# An antibody Fv against a CheY-like receiver domain

The surface covered by this antibody lay on the CheY-like receiver domain-containing protein of Owenweeksia hongkongensis. It ran from an acidic loop along a helix bearing nonpolar side chains, threonines and lysines, and took in part of a neighbouring strand.

Target sequence: MTHNPPIKVLYVDDEPINTTLFKINFKKHFEVILSMSGEEALAKLEANEDIDVVVSDFKMPGLNGVEFIREANEKYGQRPSVILTGFDTNKDIEEAMQDGNVNALLHKPMDKEELIETVNKCYKNFHPSL

Starting Fv: VH: EVQLVESGGGLVQPGGSLRLSCAASGFPFDSYDMTWVRQAPGKGLEWVSYISRSGTTIYYADSVKGRFTISRDNSKNTLYLQMNSLRAEDTAVYYCARYKFIDDSLFIDVWGQGTLVTVSS VL: DIQMTQSPSSLSASVGDRVTITCQASQDDDFLFNWYQQKPGKAPKLLIYDDDKLATGVPSRFSGSGSGTDFTFTISSLQPEDIATYYCQQLDLGGSTFGQGTKVEIK

The two are predicted to dock like this:
Amino acid sequence: MTHNPPIKVLYVDDEPINTTLFKINFKKHFEVILSMSGEEALAKLEANEDIDVVVSDFKMPGLNGVEFIREANEKYGQRPSVILTGFDTNKDIEEAMQDGNVNALLHKPMDKEELIETVNKCYKNFHPSL
Amino acid sequence: EVQLVESGGGLVQPGGSLRLSCAASGFPFDSYDMTWVRQAPGKGLEWVSYISRSGTTIYYADSVKGRFTISRDNSKNTLYLQMNSLRAEDTAVYYCARYKFIDDSLFIDVWGQGTLVTVSS
Amino acid sequence: DIQMTQSPSSLSASVGDRVTITCQASQDDDFLFNWYQQKPGKAPKLLIYDDDKLATGVPSRFSGSGSGTDFTFTISSLQPEDIATYYCQQLDLGGSTFGQGTKVEIK
């Protein structure tokens, strides 16, 4: 399902191939903004107040996905945030889900339909009257 | 000057092994994703394998999965391709190539001159 | 799994002619296409990236355009030094795919 206007998704991953593949797979479903680091992603959030959903890889140099999301929420306000991970469990992710900073966790390799469903659900939960 | 220089090609019998090397210079090797592309004599380009700058994301063409292993040593600015269980259809010039990422676009901007691998009885 | 058709496989044209090469993806997805030139006996060279962006140092007679499944590479005025084989490339989840190539010759 697609929205009109489309949901604006910030995707954060430190590997160019992953950001390229995300754009290829999802640009027909969402308006996609790409970022190569947590630091760059914070700058993108500052510049784009209309970003609806954040999807971030967990393991990144510098700010990891959880650190990035917490700082983003503190500085620029809360929005639905999703972590992608190749790991089974992680204490930092679990704590961020309990405190409301992370709203969903998805495992690599990414399932296209599952991601679409997750983003739509997270967006709707933050905007229940829409 | 950005350069990629392949080595390690040669004549090998079917079932044999070879290791290709690609020496990189003139750029920060650990900041670029790398790929191998091959070209059989008189044929077109065929992508072989991809490795991310950190070495943590790797892709292979189906025709080489389980037989070829891409790797990199960022401390030596060197890309490798270990080729095992070689077949006649692996005969090709093998190019080392660098991906560049700019404006959300990923493309090959630098190619080596290639090294010839011939698999023949 | 993405299939791609590059056409024509070869062509001959006169100096100054407009030359058009196409790549067509099997699905209506927004793919990003790169175009490479390979002169005889040489390694390939990037000309166009991201469908329509000209690589540094590439003459303006080369251009790319298109969307959806149909992508076009154009040489607006063919020059003798443009004798080469041209390849399109796309990225997908299985890595990368090149077109089979288009050999361009001068009449």
């Amino acid at each position: 399902m697609t929205h009109n206007p489309p949901i604006k998704v910030l995707y954060v991953d430190d590997e160019p191939i992953n950001t390229t593949l995300f754009k290829i797979n999802f640009k027909k479903h969402f308006e996609v903004i790409l970022s190569m680091s947590g630091e760059e992603a914070l700058a993108k959030l500052e510049a784009n107040e209309d970003i609806d959903v954040v999807v971030s890889d967990f393991k990144m140099p510098g700010l990891n996905g959880v650190e990035f999301i917490r700082e983003a929420n503190e500085k620029y306000g809360q929005r639905p945030s999703v972590i992608l991970t190749g790991f089974d469990t992680n204490k930092d992710i679990e704590e961020a889900m309990q405190d409301g900073n992370v709203n969903a966790l998805l495992h690599k390799p990414m399932d296209k339909e599952e991601l679409i469903e997750t983003v739509n659900k997270c967006y709707k939960n933050f905007h229940p009257s829409l | 000057e950005v350069q990629l220089v392949e080595s390690g090609g040669g004549l090998v019998q079917p079932g044999g092994s070879l290791r290709l090397s690609c020496a990189a210079s003139g750029f920060p090797f650990d900041s670029y994703d790398m790929t191998w592309v091959r070209q059989a004599p008189g044929k077109g380009l065929e992508w072989v394998s991809y490795i991310s700058r950190s070495g943590t994301t790797i892709y292979y063409a189906d025709s080489v999965k389980g037989r070829f292993t891409i790797s990199r040593d960022n401390s030596k600015n060197t890309l490798y391709l270990q080729m095992n269980s070689l077949r006649a259809e692996d005969t090709a010039v093998y190019y080392c190539a660098r991906y560049k990422f700019i404006d959300d676009s990923l493309f090959i901007d630098v190619w080596g001159q290639g090294t010839l691998v011939t698999v023949s009885s | 799994d993405i299939q791609m058709t590059q056409s024509p496989s070869s062509l001959s044209a006169s100096v100054g002619d407009r030359v058009t090469i196409t790549c067509q993806a099997s699905q209506d997805d927004d793919f990003l296409f790169n175009w490479y030139q390979q002169k005889p006996g040489k390694a390939p060279k990037l000309l166009i990236y991201d469908d329509d962006k000209l690589a540094t140092g590439v003459p303006s007679r080369f251009s790319g355009s298109g969307s959806g499944t149909d992508f076009t590479f154009t040489i607006s005025s063919l020059q003798p030094e443009d004798i080469a084989t041209y390849y399109c490339q796309q990225l997908d989840l299985g890595g990368s795919t090149f077109g089979q190539g288009t050999k361009v010759e001068i009449k």

All structures and outcomes here were computed, with each verdict resting on how a predicted interface scored and none on an experiment. Numbering is sequential along each chain, not by an antibody scheme. Antibody residues are marked heavy or light, and unmarked residues belong to the target.

At the start, the hydroxyl-bearing heavy Ser52, Ser54, Thr56 and Thr57, all in CDR-H2, hydrogen-bonded to the target's Glu15. CDR-H3 lay across Pro16, Ile17, Leu34 and Met36, while the light chain followed the helix from Leu21 to Lys28. Each design was built on, and compared with, the best so far, called the incumbent.

## Design 1: heavy T57N, F101Y and D104G

With heavy T57N, F101Y and D104G, computed binding went up sharply. In CDR-H3, heavy Tyr101 kept the phenylalanine's contacts with Pro16 and Met36 and added a hydrogen bond to Thr19. Heavy Gly104 gave up the aspartate's contact with Leu34 and backbone bond to Lys23 for a backbone bond to Thr20, perhaps because glycine let the loop settle closer. Heavy Asn57 rested against Ile17 instead of bonding to Glu15.

The gain came although heavy Asp33 approached the like-charged Glu15 and light Asp28 lost its backbone bond to Lys28. All three substitutions were carried forward, their separate shares unknown.

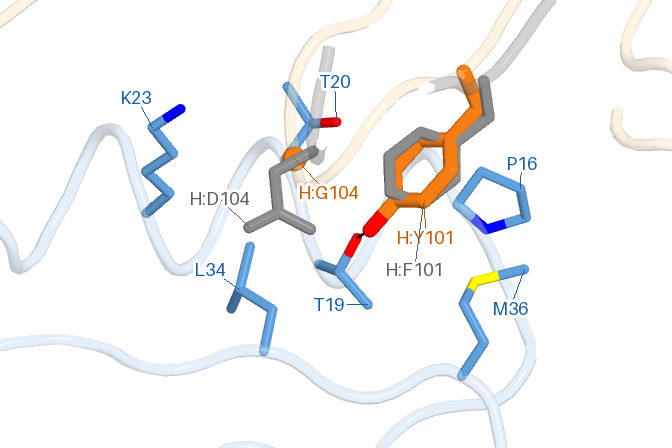
Heavy F101Y and D104G, with old side chains in gray, new ones in orange, and target residues including Thr19, Thr20 and Met36 in blue. Dashes in these pictures mark polar contacts in a single prediction; the text counts only contacts that most of the models share.

## Design 2: heavy S54P and L106I, light L32G

Heavy S54P and L106I with light L32G were predicted to be severely damaging. The model could not place this antibody with confidence, so only the former contacts offered clues. Heavy Ser54 had bonded to Glu15, heavy Leu106 had covered Pro16, Ile17 and Thr20, and light Leu32 had met Lys23 and Ile24. Proline cannot donate a hydrogen bond and glycine has no side chain to bury, so both ends of the interface may have suffered.

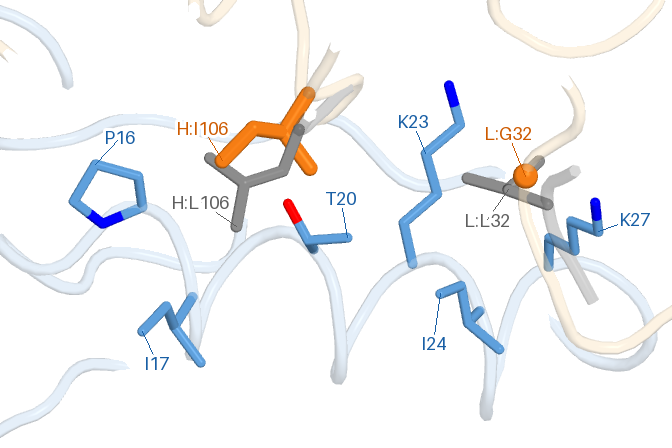
Heavy L106I and light L32G beside target Pro16, Ile17, Thr20, Lys23 and Ile24.

## Design 3: heavy G104W and L106E

The pair heavy G104W and L106E greatly underperformed the incumbent in silico. No reliable arrangement emerged. Tryptophan plausibly crowded the place where heavy Gly104 had bonded to Thr20, while glutamate brought a charge to the largely nonpolar patch beneath heavy Leu106.

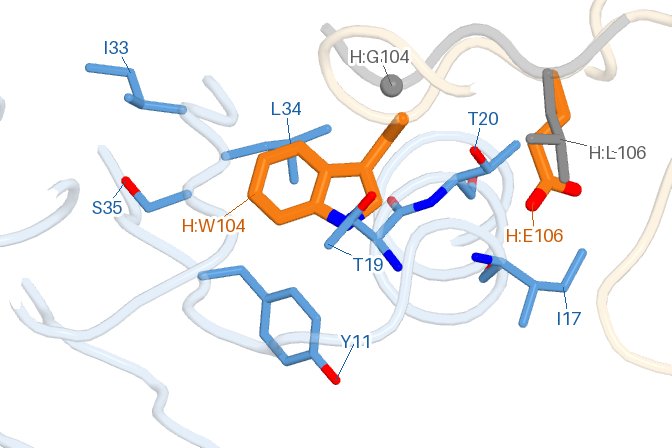
Heavy G104W and L106E, laid onto the earlier design's pose, near target Ile17, Thr20 and Leu34.

## Design 4: heavy D33Y and N57S

Heavy D33Y and N57S gave a design far inferior by the score. In CDR-H1, heavy Tyr33 replaced a like-charge approach to Glu15 with a hydrogen bond and touched Ile17 as well as Pro16. Heavy Arg53 also gained a salt bridge to Glu15. However, heavy Ser52, Ser54 and Thr56 all lost their bonds to that carboxylate, and heavy Ser57 no longer reached Ile17. The new contacts were apparently a poor exchange for the hydroxyl network.

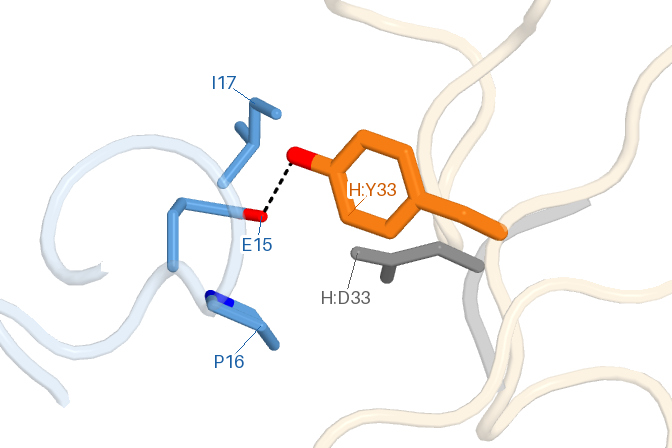
Heavy D33Y with target Glu15, Pro16 and Ile17.

## Design 5: heavy Y50L, G104D and S105Q, light L93M

Computed binding fell steeply with heavy Y50L, G104D and S105Q plus light L93M. Heavy Asp104 returned to Leu34 at the cost of the backbone bond to Thr20. Heavy Leu50 still met Ile17, heavy Gln105 only grazed Lys23, and light Met93 touched Asn25 in place of Leu21. Lys23 lost both light Leu32 and its salt bridge with light Asp50. This loosening along the helix may have outweighed new hydrogen bonds from heavy Asp33 to the Ile17 backbone and from heavy Asn57 to Asn18.

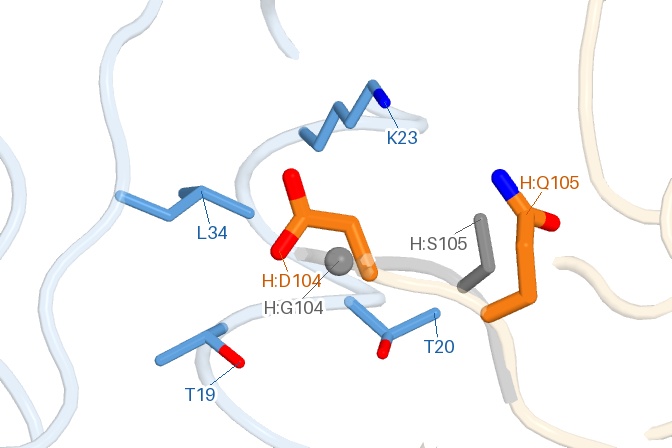
Heavy G104D and S105Q near target Thr19, Thr20, Lys23 and Leu34.

## Design 6: heavy S31D and T56R

Heavy S31D and T56R were predicted to be advantageous. Where heavy Thr56 had offered Glu15 a hydrogen bond, the arginine lay against that residue and formed salt bridges with both it and Asp14. A long, positive side chain suits such adjacent carboxylates. Heavy position 31 made no steady contact before or after, so the arginine was the likelier cause, though it was not tested alone. Both substitutions entered the incumbent.

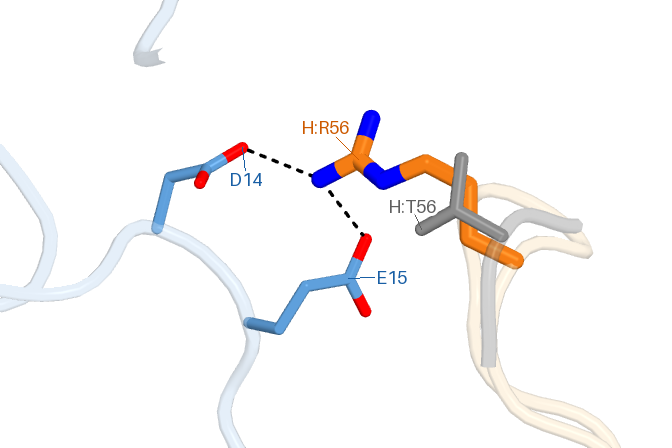
Heavy T56R beside target Asp14 and Glu15.

## Design 7: heavy Y101W, light D30H

Heavy Y101W with light D30H was predicted to be tolerated, scoring about level with the incumbent. Heavy Trp101 kept the tyrosine's partners, reached Leu34, and bonded to Thr20 and the Pro16 backbone, while heavy Arg53 gained a bond to the Asp14 backbone. Light His30 stayed against Lys28 but lacked the aspartate's salt bridge. Gains and loss may have cancelled, and neither substitution was kept.

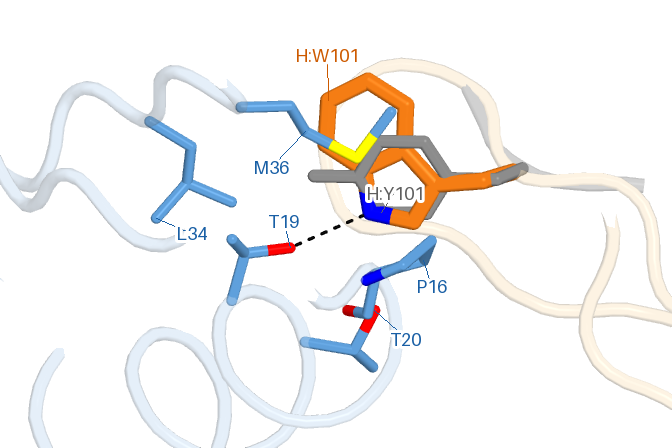
Heavy Y101W among target Pro16, Thr19, Thr20, Leu34 and Met36.

## Design 8: heavy R56H, Y101W and G104Y

Heavy R56H, Y101W and G104Y made the antibody much less likely to bind, by the model. Shorter and mostly neutral, heavy His56 lost the salt bridges and scarcely reached Glu15, which also lost its bond from heavy Ser52. Heavy Trp101 bonded to Thr20 and the Pro16 backbone, but not to Thr19. Heavy Tyr104 retained the backbone bond to Thr20 and spread over Thr19, Leu34 and Met36, as heavy Leu106 left Thr20. The extra aromatic contact apparently could not make up for these losses.

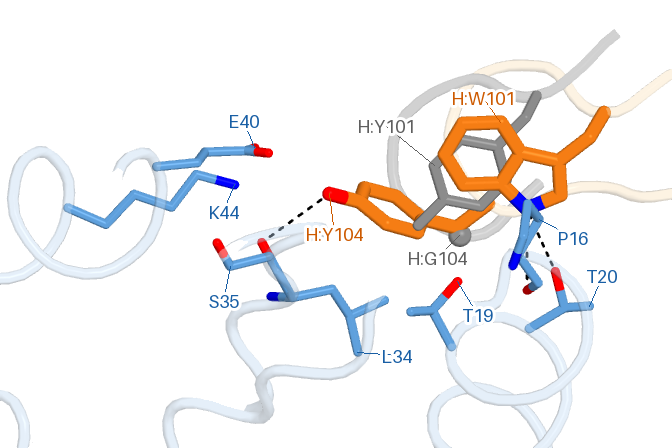
Heavy G104Y and Y101W with target Pro16, Thr19, Thr20 and Leu34.

## Design 9: heavy R53Y, N57L and G104D, light F31I

A design with heavy R53Y, N57L and G104D and light F31I underperformed in silico. Heavy Tyr53 kept the arginine's contact with Pro16, touched Glu15 and bonded to Asp14. Heavy Leu57 shifted from Ile17 to Glu15, setting a nonpolar group beside a charge. Heavy Asp104 traded Thr20 for Lys23 and Leu34, and light Ile31 lost the phenylalanine's faint contact with Ile24 and Lys27. Any of these last three changes could have contributed to the decline.

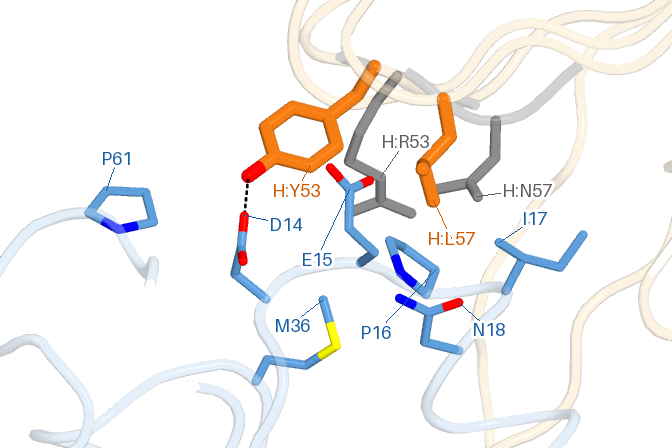
Heavy R53Y and N57L near target Asp14, Glu15, Pro16 and Ile17.

## Design 10: heavy D33F, R53Y, S54Y and Y59I

Computed binding went down with heavy D33F, R53Y, S54Y and Y59I. Heavy Phe33 settled against Ile17 and heavy Tyr53 stayed on Pro16, but heavy Tyr54 and heavy Ile59 had no lasting partner. Glu15 lost its bonds from heavy positions 52 and 54, and heavy Arg56 lost its bridge to Asp14. The added rings probably disturbed the fit around the acidic loop, and new polar contacts at Lys23 and Lys28 did not compensate.

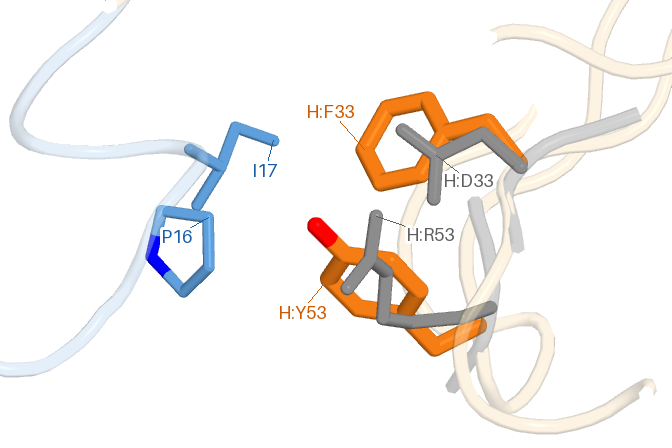
Heavy R53Y and D33F at target Pro16 and Ile17, with the old binder laid onto the new pose.

## Design 11: heavy N57Q and Y101Q

The combination of heavy N57Q and Y101Q was inferior by the score. Heavy Gln57 stayed on Ile17 and added a bond to Asn18. Heavy Gln101 bonded to Thr19, Thr20 and the Pro16 backbone, and further bonds formed elsewhere to Asp14 and Lys23. Yet the ring's contact with Met36 vanished, as did that of heavy Leu106 with Ile17, suggesting that extra hydrogen bonds could not replace nonpolar burial here.

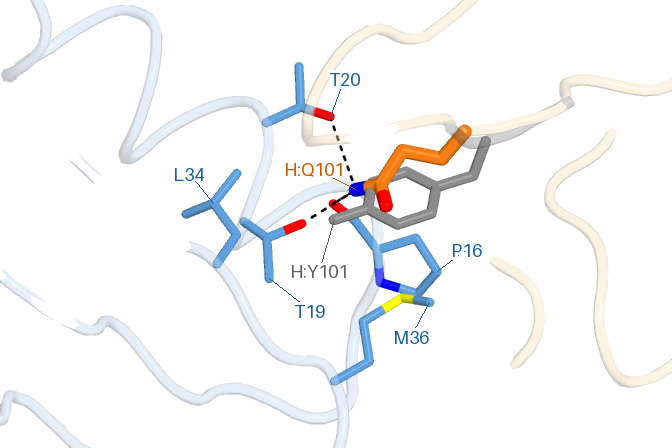
Heavy Y101Q with target Pro16, Thr19, Thr20 and Met36.

## Design 12: heavy S52Y and G104M, light F31Y

Heavy S52Y and G104M with light F31Y were predicted to be highly damaging. The geometry of the complex was left uncertain. Heavy Ser52 and heavy Gly104 had bonded to Glu15 and Thr20 respectively, and larger residues may not have fitted. Light Phe31 had only brushed Ile24 and Lys27.

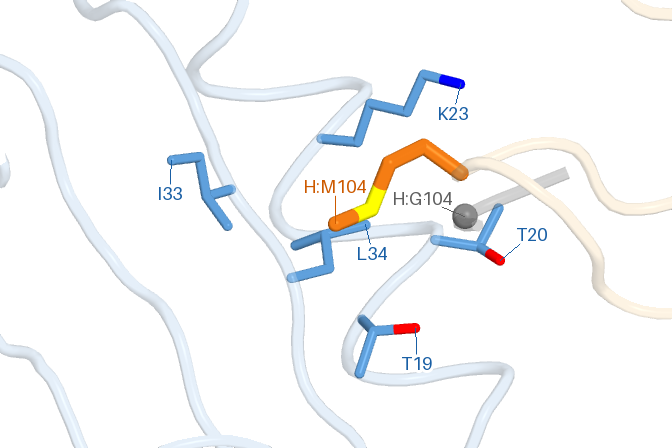
Heavy G104M, laid onto the earlier design's pose, near target Thr19, Thr20, Lys23 and Leu34.

## Design 13: heavy S52F and Y101N, light L32F

By the model, heavy S52F and Y101N with light L32F left the Fv far less likely to bind. Its new contacts could not be read reliably. The substitutions removed the heavy Ser52 hydroxyl at Glu15 and the heavy Tyr101 ring over Pro16 and Met36, and enlarged light Leu32 where it had met Ile24. Their effects could not be separated.

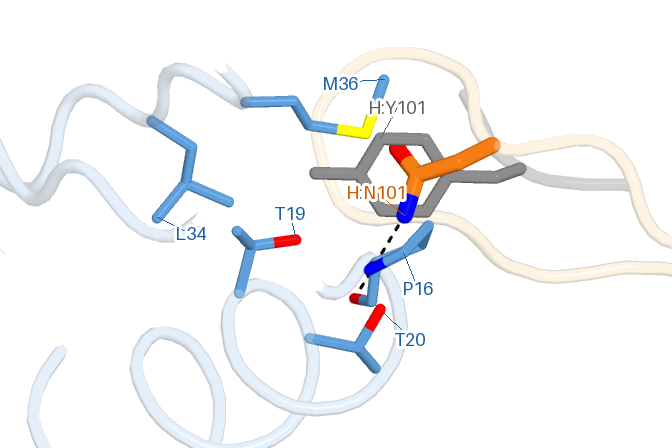
Heavy Y101N beside target Pro16, Thr19 and Met36.

## Design 14: heavy S52R and R56N

With heavy S52R and R56N, computed binding dropped a long way. The model again found no dependable placement. Heavy Ser52, a partner of Glu15, and heavy Arg56, which had bridged to Asp14 and Glu15, were both gone. Because the loop's net charge was unchanged, the position of the arginine seemed to matter more than its mere presence.

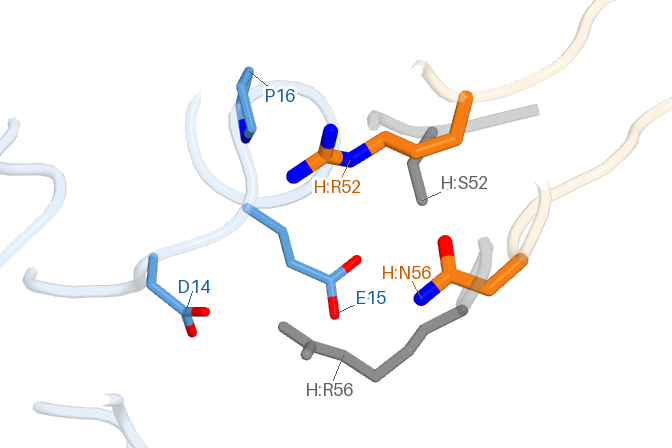
Heavy S52R and R56N with target Asp14, Glu15 and Pro16.

## Design 15: heavy G104Q and S105D, light D30K

Heavy G104Q and S105D with light D30K underperformed in silico by a wide margin. Heavy Gln104 exchanged the backbone bond to Thr20 for one to Lys23 and leaned on Leu34. Charge reversal at light position 30 removed the salt bridge to Lys28 and put a lysine near Lys27, where repulsion would be expected. A new salt bridge from heavy Asp105 to Lys23 and a bond from heavy Asn57 to Glu15 did not rescue the design.

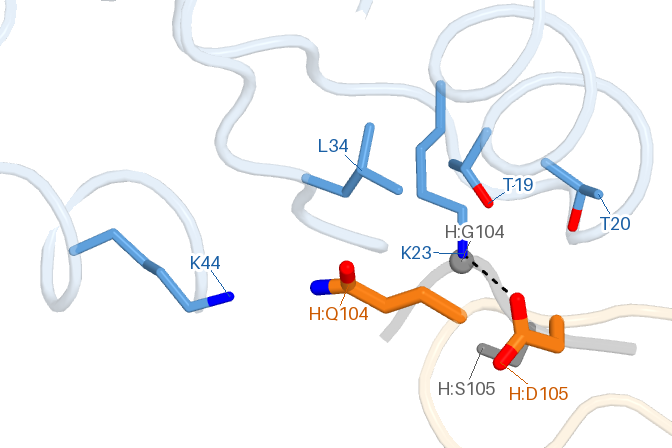
Heavy G104Q and S105D near target Thr20, Lys23 and Leu34.

## Design 16: heavy R53Y, light D30P, F31L and S96F

Heavy R53Y with light D30P, F31L and S96F was superior by the score. Heavy Tyr53 covered Glu15 as well as Pro16 and bonded to both the side chain and backbone of Asp14. In CDR-L3, light Phe96 reached the nonpolar Ile17, where the serine had made no steady contact. Light Pro30 relinquished Lys28, but light Leu31 gained a backbone bond to Lys27. Elsewhere, heavy Asn57 bonded to Glu15, the heavy Asp103 backbone bonded to Lys23, and heavy Leu106 left Thr20.

Heavy R53Y had also appeared in two inferior designs, so the accompanying substitutions evidently mattered, possibly through fuller burial of Ile17. All four were carried forward.

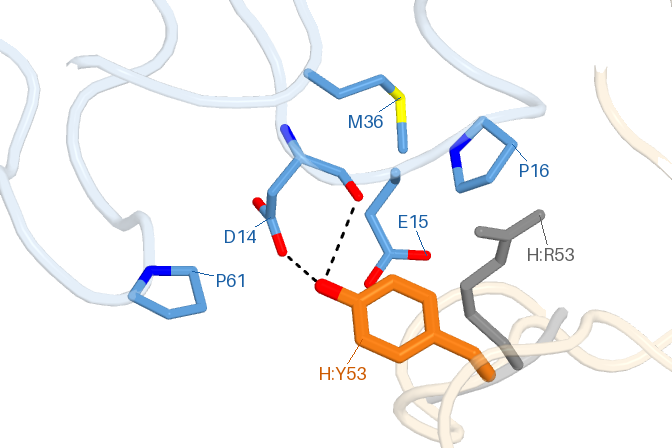
Heavy R53Y among target Asp14, Glu15, Pro16, Met36 and Pro61.

## Design 17: heavy Y101M, light L93V

Heavy Y101M and light L93V lowered computed binding. Heavy Met101 still touched Pro16 and Met36 but lost the hydrogen bond to Thr19. Light Val93 remained on Leu21, and heavy Ser105 gained a bond to Lys23. Loss of the tyrosine's ring and hydroxyl was a plausible cause, although the shorter valine may have contributed.

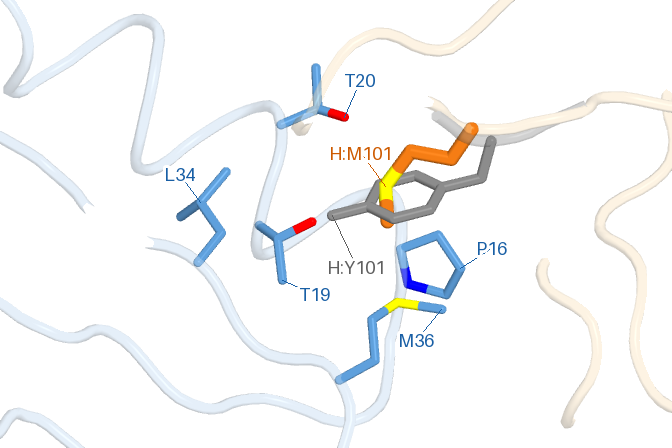
Heavy Y101M beside target Pro16, Thr19 and Met36.

## The resulting Fv and what the target favored

Design 16 was the best overall, far superior to the start by the score and with a confidently predicted interface. It carried heavy S31D, R53Y, T56R, T57N, F101Y and D104G, and light D30P, F31L and S96F.

Final Fv: VH: EVQLVESGGGLVQPGGSLRLSCAASGFPFDDYDMTWVRQAPGKGLEWVSYISYSGRNIYYADSVKGRFTISRDNSKNTLYLQMNSLRAEDTAVYYCARYKYIDGSLFIDVWGQGTLVTVSS VL: DIQMTQSPSSLSASVGDRVTITCQASQDDPLLFNWYQQKPGKAPKLLIYDDDKLATGVPSRFSGSGSGTDFTFTISSLQPEDIATYYCQQLDLGGFTFGQGTKVEIK

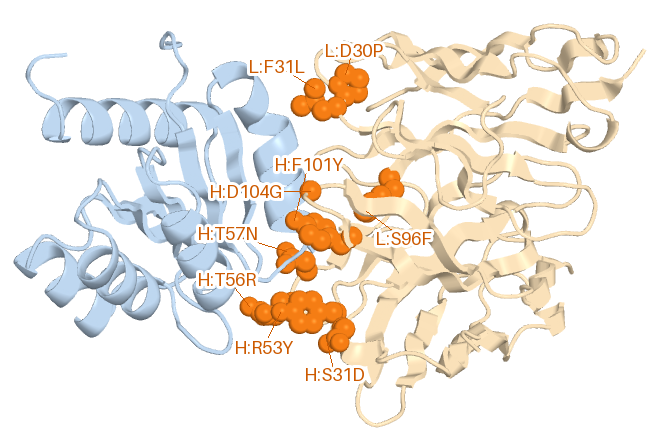
The whole final complex, with the target in pale blue, the binder in pale orange and side chains that differ from the start as orange spheres.

Because substitutions always came in groups, the preferences at single positions remained inferences. At the acidic loop, the predictions favored small hydrogen-bond donors at heavy 52 and 54 for Glu15, and arginine at heavy 56 to span Asp14 and Glu15. In CDR-H3 they favored glycine at heavy 104, beside Thr20, and an aromatic residue at heavy 101 able to cover Pro16 and Met36 while bonding to Thr19. Along the helix, the preferred design met Ile17, Leu21 and Ile24 with aromatic or aliphatic side chains at heavy 50 and 106 and light 32, 91, 93 and 96, and paired light Asp50 with Lys23.

The predictions disfavored designs with bulk at heavy 33, 52 or 54, any tested replacement of heavy Gly104, no ring at heavy 101, an acid at heavy 106, or a lysine facing the target's lysines. They favored adding contacts while the network around Glu15 and the nonpolar cover of the helix stayed intact.